Target, the J domain of the co-chaperone HscB homolog from Colwellia psychrerythraea: NYFQLFNIEVSFDVDLQQLSSSYQTLQKTVHPDKFAHASEQEQRIAVQKSAQINDAYQTLKNPLQRAEYILVQ

Starting design, a 79-residue minibinder: SLNLPREDYKTPEDLAYLEEARRTNLTAERQVRGAVRRARRAGDPDALAETQFILRLVDRKLRMGDRNIARLKARIAAA

Structure prediction before any mutation:
């Protein structure tokens, strides 16, 4: 769940400043500098996590994409 | 092409899923209606257009959900 990833409540109403701060904090945890001595596999996982964090951020930052994400089929 | 909804709901468990989905989507509707009102008061035509479009999307999902619930209830009753 994208909202849980950023430690915020599921809602259409989102504090974008709080979202941005959570995003920046999460990206620091997967930054390449933290994995300089890690295995090749761990480095690939970090890159995948960074992409997932960015995709989630872009989805929740945009009102239309956020609404589409919230709506259950 | 957001997602591919199940077209053949059959079971009481499916009904529970649809009812829970409806509750979630109703909450989203209330929040988007609030956003429409705020955009209107602010005199922000771009925000108003965007939130009104989002409200139409939410309303469409709610209508689809209600149709699926009614259809499933009829199927269960006929079984």
């Amino acid at each position: 769940n994208y909202f849980q990833l950023f430690n915020i409540e599921v809602s259409f109403d989102v504090d974008l400043q709080q979202l941005s701060s959570s995003y920046q904090t999460l990206q620091k945890t997967v930054h390449p500098d933290k994995f300089a001595h890690a295995s090749e596999q761990e480095q690939r996982i970090a890159v995948q996590k960074s992409a997932q964090i960015n995709d989630a951020y872009q989805t929740l930052k945009n009102p239309l994409q956020r609404a589409e994400y919230i709506l259950v089929q | 092409s957001l997602n591919l909804p199940r077209e053949d709901y059959k079971t009481p468990e499916d009904l529970a899923y649809l009812e829970e989905a409806r509750r979630t989507n109703l909450t989203a509707e209330r929040q988007v209606r609030g956003a429409v009102r705020r955009a209107r008061r602010a005199g922000d035509p771009d925000a108003l257009a965007e939130t009104q479009f989002i409200l139409r999307l939410v309303d469409r999902k709610l209508r689809m959900g209600d149709r699926n619930i009614a259809r499933l209830k009829a199927r269960i009753a006929a079984a």

The site combined the target's loop residues S11, F12 and D13, its helical P63 and L64, and its C-terminal L71 and V72. The binder's first helix lay against V72 and ran past the loop, with R38 forming a salt bridge to D13. Its second helix covered P63, L64 and L71, and both helices touched F12. All structures and binding effects here are model predictions, and experiments might show otherwise.

## Variant 1

N25D/V32R/I54M/K61R was expected to reduce affinity sharply. The model could not place the binder reliably. V32 and I54 had both touched target F12, so a charged arginine and a flexible methionine may have disturbed that nonpolar patch, though no substitution was tested alone.

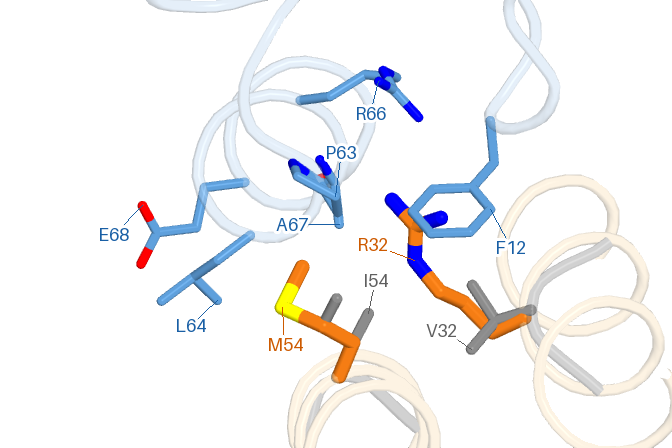
I54M and V32R on the earlier pose near target F12, P63 and L64, with old side chains gray, new ones orange and target residues blue. The close-ups each come from a single predicted structure, whose polar contacts are dashed; only those that persist from model to model count as bonds in the text.

## Variant 2

L2Y/N3Q/Y17T/Q31W was far less likely to bind, by the model. No dependable pose emerged. L2 and N3 had lacked steady contacts, but Y17 had rested against target V72, and Q31 had hydrogen-bonded to target S11 and the F12 backbone. Threonine's shorter reach or tryptophan's bulk could have been responsible.

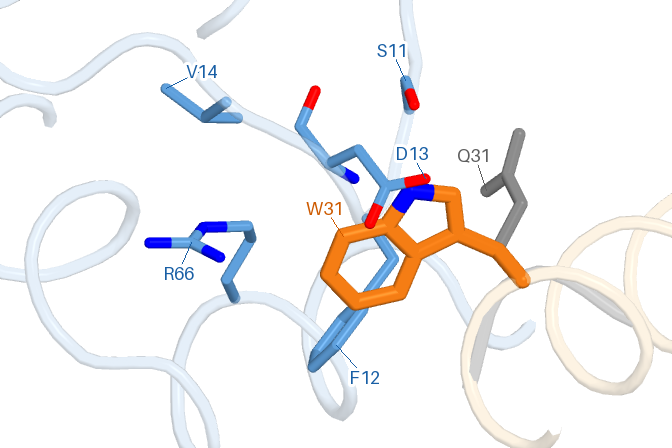
Q31W overlaid on the earlier pose beside target S11, F12 and D13.

## Variant 3

L2V was expected to leave affinity about unchanged. Neither side chain in this binder loop held a steady contact with the target, and the starting design remained the current lead.

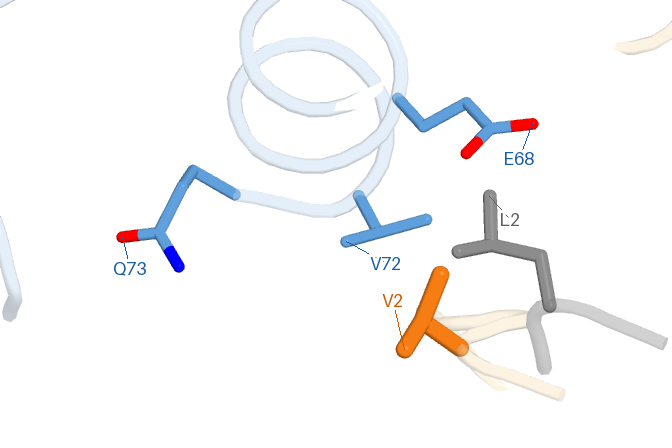
L2V with target E68, V72 and Q73.

## Variant 4

Q31L alone was expected to hurt badly. The binder no longer had a well-defined placement. Leucine is close to glutamine in size but cannot make its hydrogen bonds to target S11 and the F12 backbone, suggesting that this first-helix position needed a polar tip.

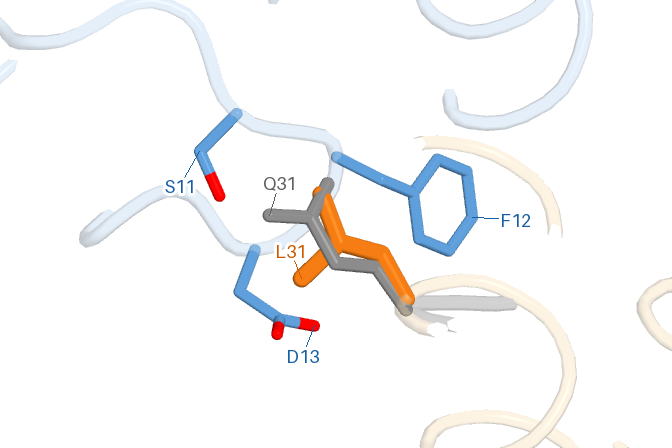
Q31L on the earlier pose, facing target S11, F12 and D13.

## Variant 5

For N3L/A21Y/L57W/K61S, a large drop in affinity was predicted. The pose became uncertain. A21 had adjoined target V72, while L57 and K61 had touched target L71. Two large rings may have crowded these contacts, but the cause was not isolated.

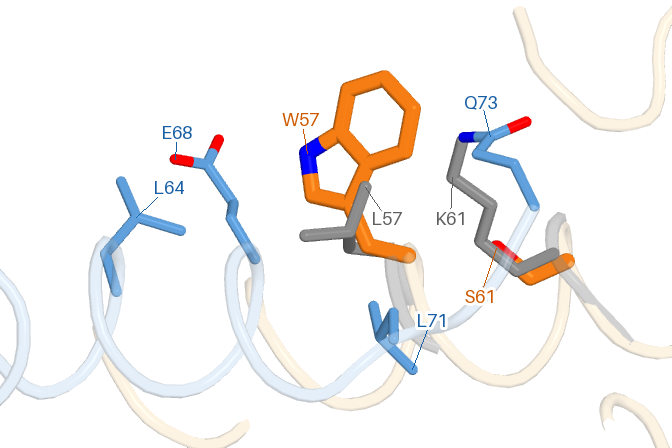
L57W and K61S on the earlier pose near target L64, E68 and L71.

## Variant 6

A28L was expected to enhance affinity, and it became the current lead. Alanine, in the first helix, had only grazed target I70 and L71. Leucine settled against both and also reached target F12, probably filling a hydrophobic gap between the target's loop and C-terminal end. The gain came despite binder L57 losing contact with L71.

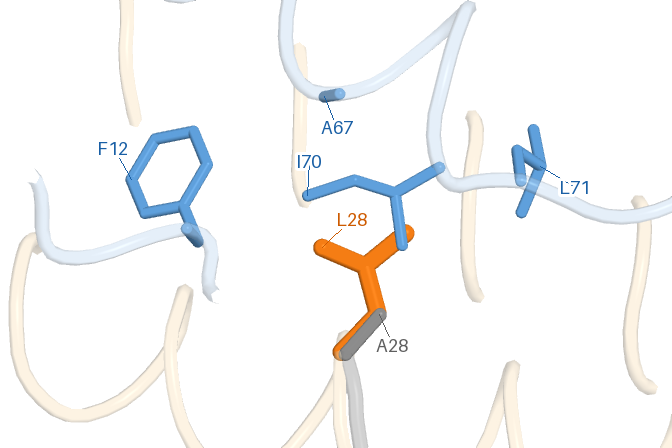
A28L among target F12, A67, I70 and L71.

## Variant 7

The model found E29R/A35S/V58A/K61Y about as likely to bind as the current lead, which was kept. Position 29 stayed off the interface. S35 and A58 only brushed target F12 and L71, respectively, and Y61 traded lysine's hydrogen bond to target Q73 for contact with V72 while retaining L71. Binder Q31 reached target D13, and L57 regained L71. Gains and losses may have cancelled.

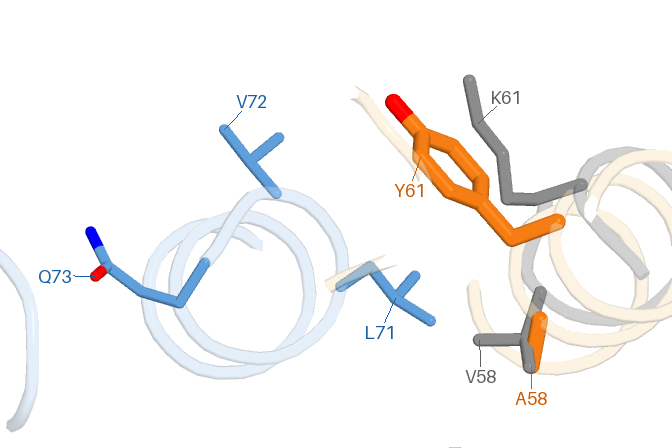
K61Y and V58A beside target L71, V72 and Q73.

## Variant 8

Y9F/A47Y/K61V/R67E was expected to help, and all four substitutions were carried into the current lead. In the second helix, Y47 reached target P63, which alanine had not; aromatic rings often stack well on proline. V61 gave up the hydrogen bond to target Q73 but nestled against it and L71. F9 and E67 had no steady target contacts. Elsewhere, binder N25 gained side-by-side contact with target V72, and L57 returned to L71. Better packing was a plausible explanation, although no single substitution could be credited.

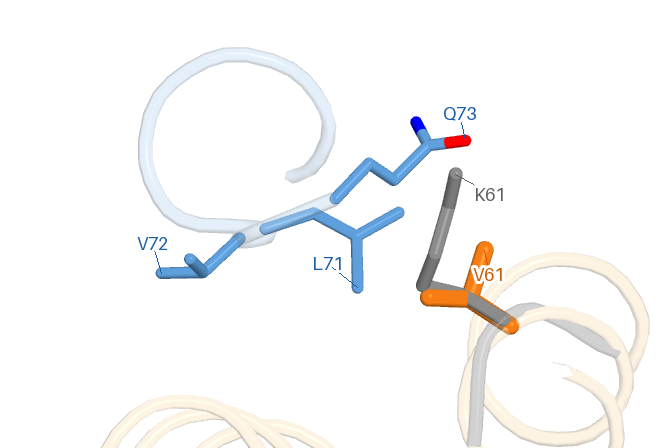
K61V next to target L71, V72 and Q73.

## Variant 9

N25D/L28V/E50N/L57E was expected to weaken binding greatly. No reliable complex was predicted. N25 and L57 had both touched target L71, so the substitutions risked burying carboxylates against a nonpolar side chain. Shortening L28 and E50, the latter a neighbor of target P63, may have added to the loss.

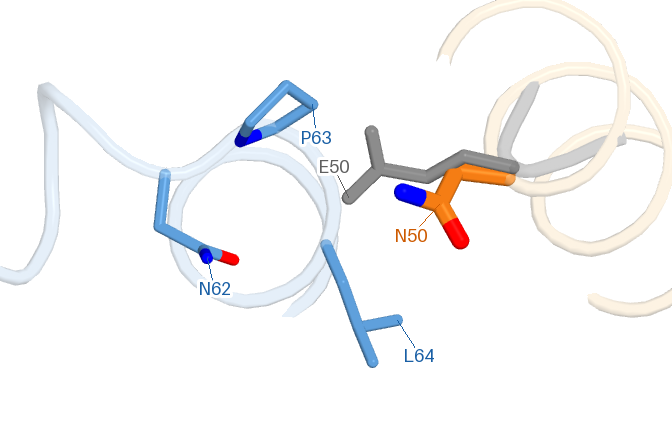
E50N on the earlier pose near target N62, P63 and L64.

## Variant 10

By the model, Y17G/A21G/A35L/R38Q made binding much less likely. The binder found no settled position. The glycines removed side chains that had met target V72 and could have loosened the first helix. Glutamine could not preserve the salt bridge to target D13, and leucine added bulk beside target F12.

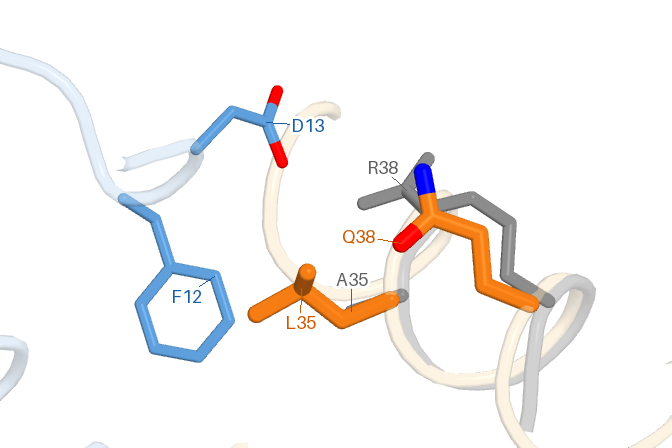
A35L and R38Q on the earlier pose with target F12 and D13.

## Variant 11

A21F/L28V/E50Y/I54F was predicted to hurt severely. Its placement was unresolved. Aromatic rings replaced side chains already touching the target: A21 at V72, E50 at P63, and I54 at F12, P63 and L64. Overcrowding was a possible cause.

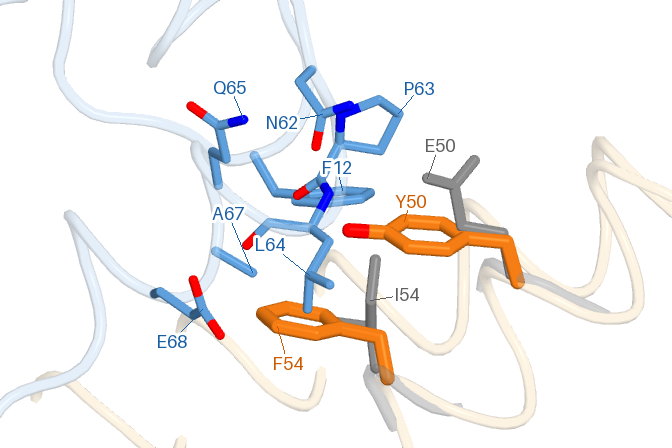
I54F and E50Y on the earlier pose near target F12, P63 and L64.

## Variant 12

Q31R was expected neither to help nor to hurt, and was not retained. Arginine lost glutamine's contacts with target S11 and F12 but formed a salt bridge with target D13. Unlike leucine, it offered the loop another polar interaction, which apparently compensated.

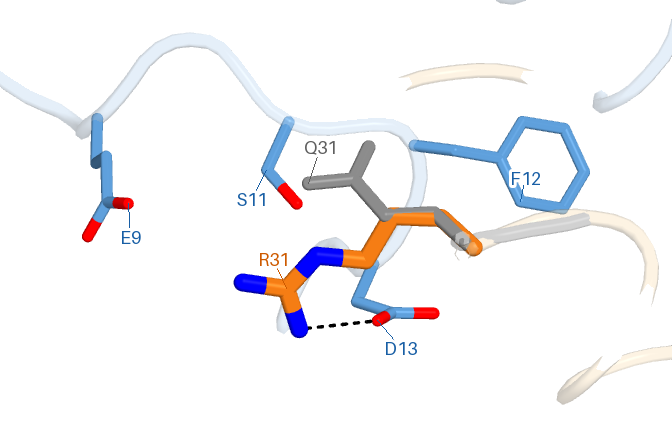
Q31R with target S11, F12 and D13.

## Variant 13

Much lower affinity was expected for Y17F/N25A/A35L/V61L. The model gave no trustworthy pose. Y17 and N25 had hydrogen-bonded to the target backbone at Q73 and V72, respectively, and their replacements lacked polar side-chain groups. The leucines also added bulk near target F12 and L71, leaving several possible causes.

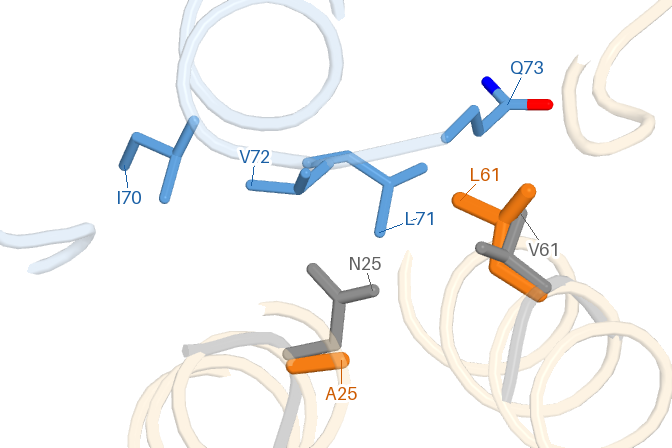
V61L and N25A on the earlier pose beside target L71, V72 and Q73.

## Variant 14

N68D made no appreciable difference to predicted affinity and was not adopted. This second-helix position had no steady target contact before or after, so the added charge probably faced solvent.

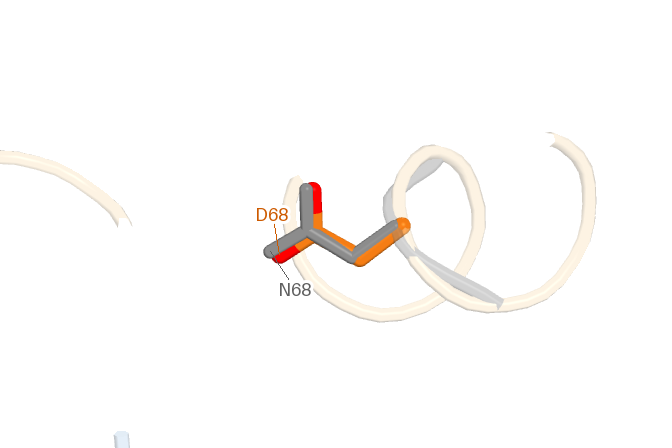
N68D, with no target residue close enough to be drawn.

## Variant 15

N25H left the modelled likelihood of binding about the same, and the current lead stood. Histidine still touched target L71 and hydrogen-bonded to its backbone instead of that of V72. Binder Y17, A21 and T24 lost V72, while L2 gained target E68. Keeping a backbone hydrogen bond may have made this rearrangement tolerable.

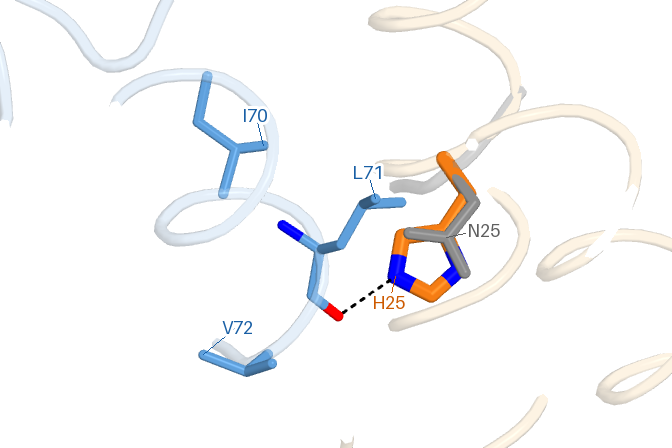
N25H alongside target I70, L71 and V72.

## Variant 16

A35W was expected to reduce affinity greatly. Alanine had sat against target F12, whereas tryptophan met target E40, Q43, R44 and V47 in a different pose. The original site probably lacked room for so large a ring. This fitted the tolerance of serine and the losses with leucine, though those came in combinations.

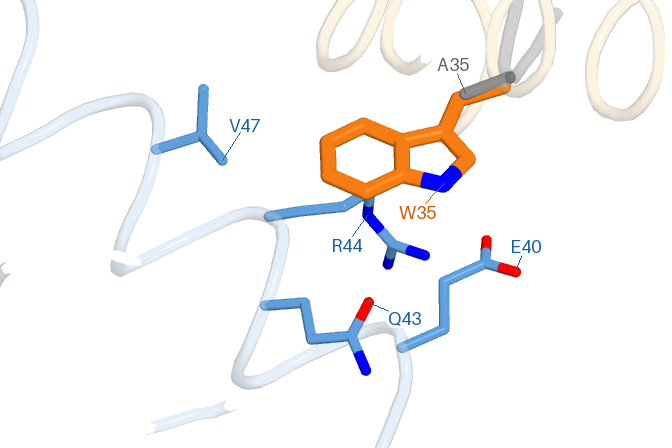
A35W near target E40, Q43, R44 and V47, with the old binder laid onto the new pose.

## Variant 17

L28V was expected to have little effect on affinity and was not carried forward. Valine kept target I70 and L71 but lost F12, and the packing of binder N25 and V61 thinned. New backbone hydrogen bonds, from binder S1 and L2 to target E68, Y69 and L71, may have compensated. L28V alone was thus unlikely to explain variants 9 and 11.

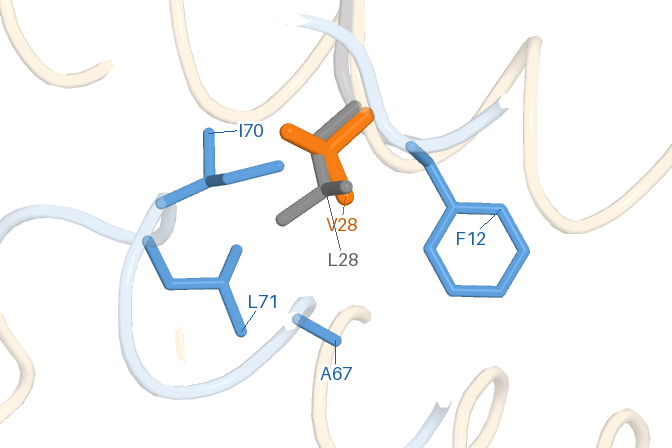
L28V among target F12, A67, I70 and L71.

## The final design

The best design was variant 8, carrying Y9F/A28L/A47Y/K61V/R67E. By the model, it was far more likely to bind than the start, and its interface was predicted with confidence.

Final sequence: SLNLPREDFKTPEDLAYLEEARRTNLTLERQVRGAVRRARRAGDPDYLAETQFILRLVDRVLRMGDENIARLKARIAAA

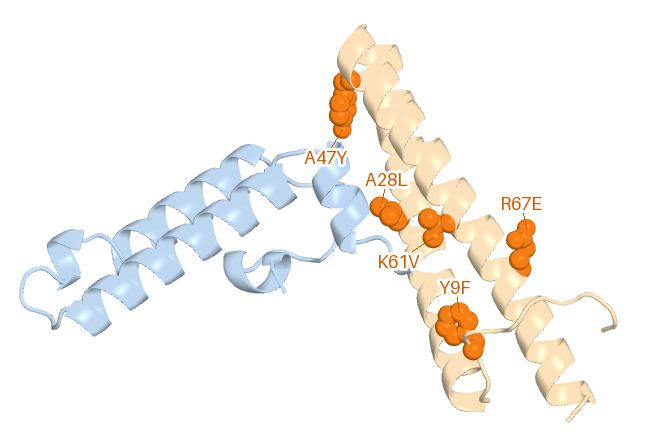
The final complex, with the target pale blue, the binder pale orange and side chains that differ from the start as orange spheres.

## What the target wants

The predictions favored a hydrophobic center over target F12, I70 and L71. Binder position 28 did better with leucine than alanine, and valine was tolerated. V32, I54, L57 and V58 surrounded it, while Y17, A21 and T24 covered target V72. Y47 against target P63 and V61 against target L71 belonged to the best design, though their separate contributions were unknown.

At the edges, the predictions favored polar partners: glutamine or arginine at binder position 31, and asparagine or histidine at 25 to engage the target backbone. Binder R38 paired with target D13 but was never tested alone. Position 35 appeared to need a small side chain.

The clearest things to avoid were leucine at binder position 31 and tryptophan at 35. Less certainly, the predictions disfavored acidic side chains against target L71 and large rings at the already snug binder positions 21, 54 and 57.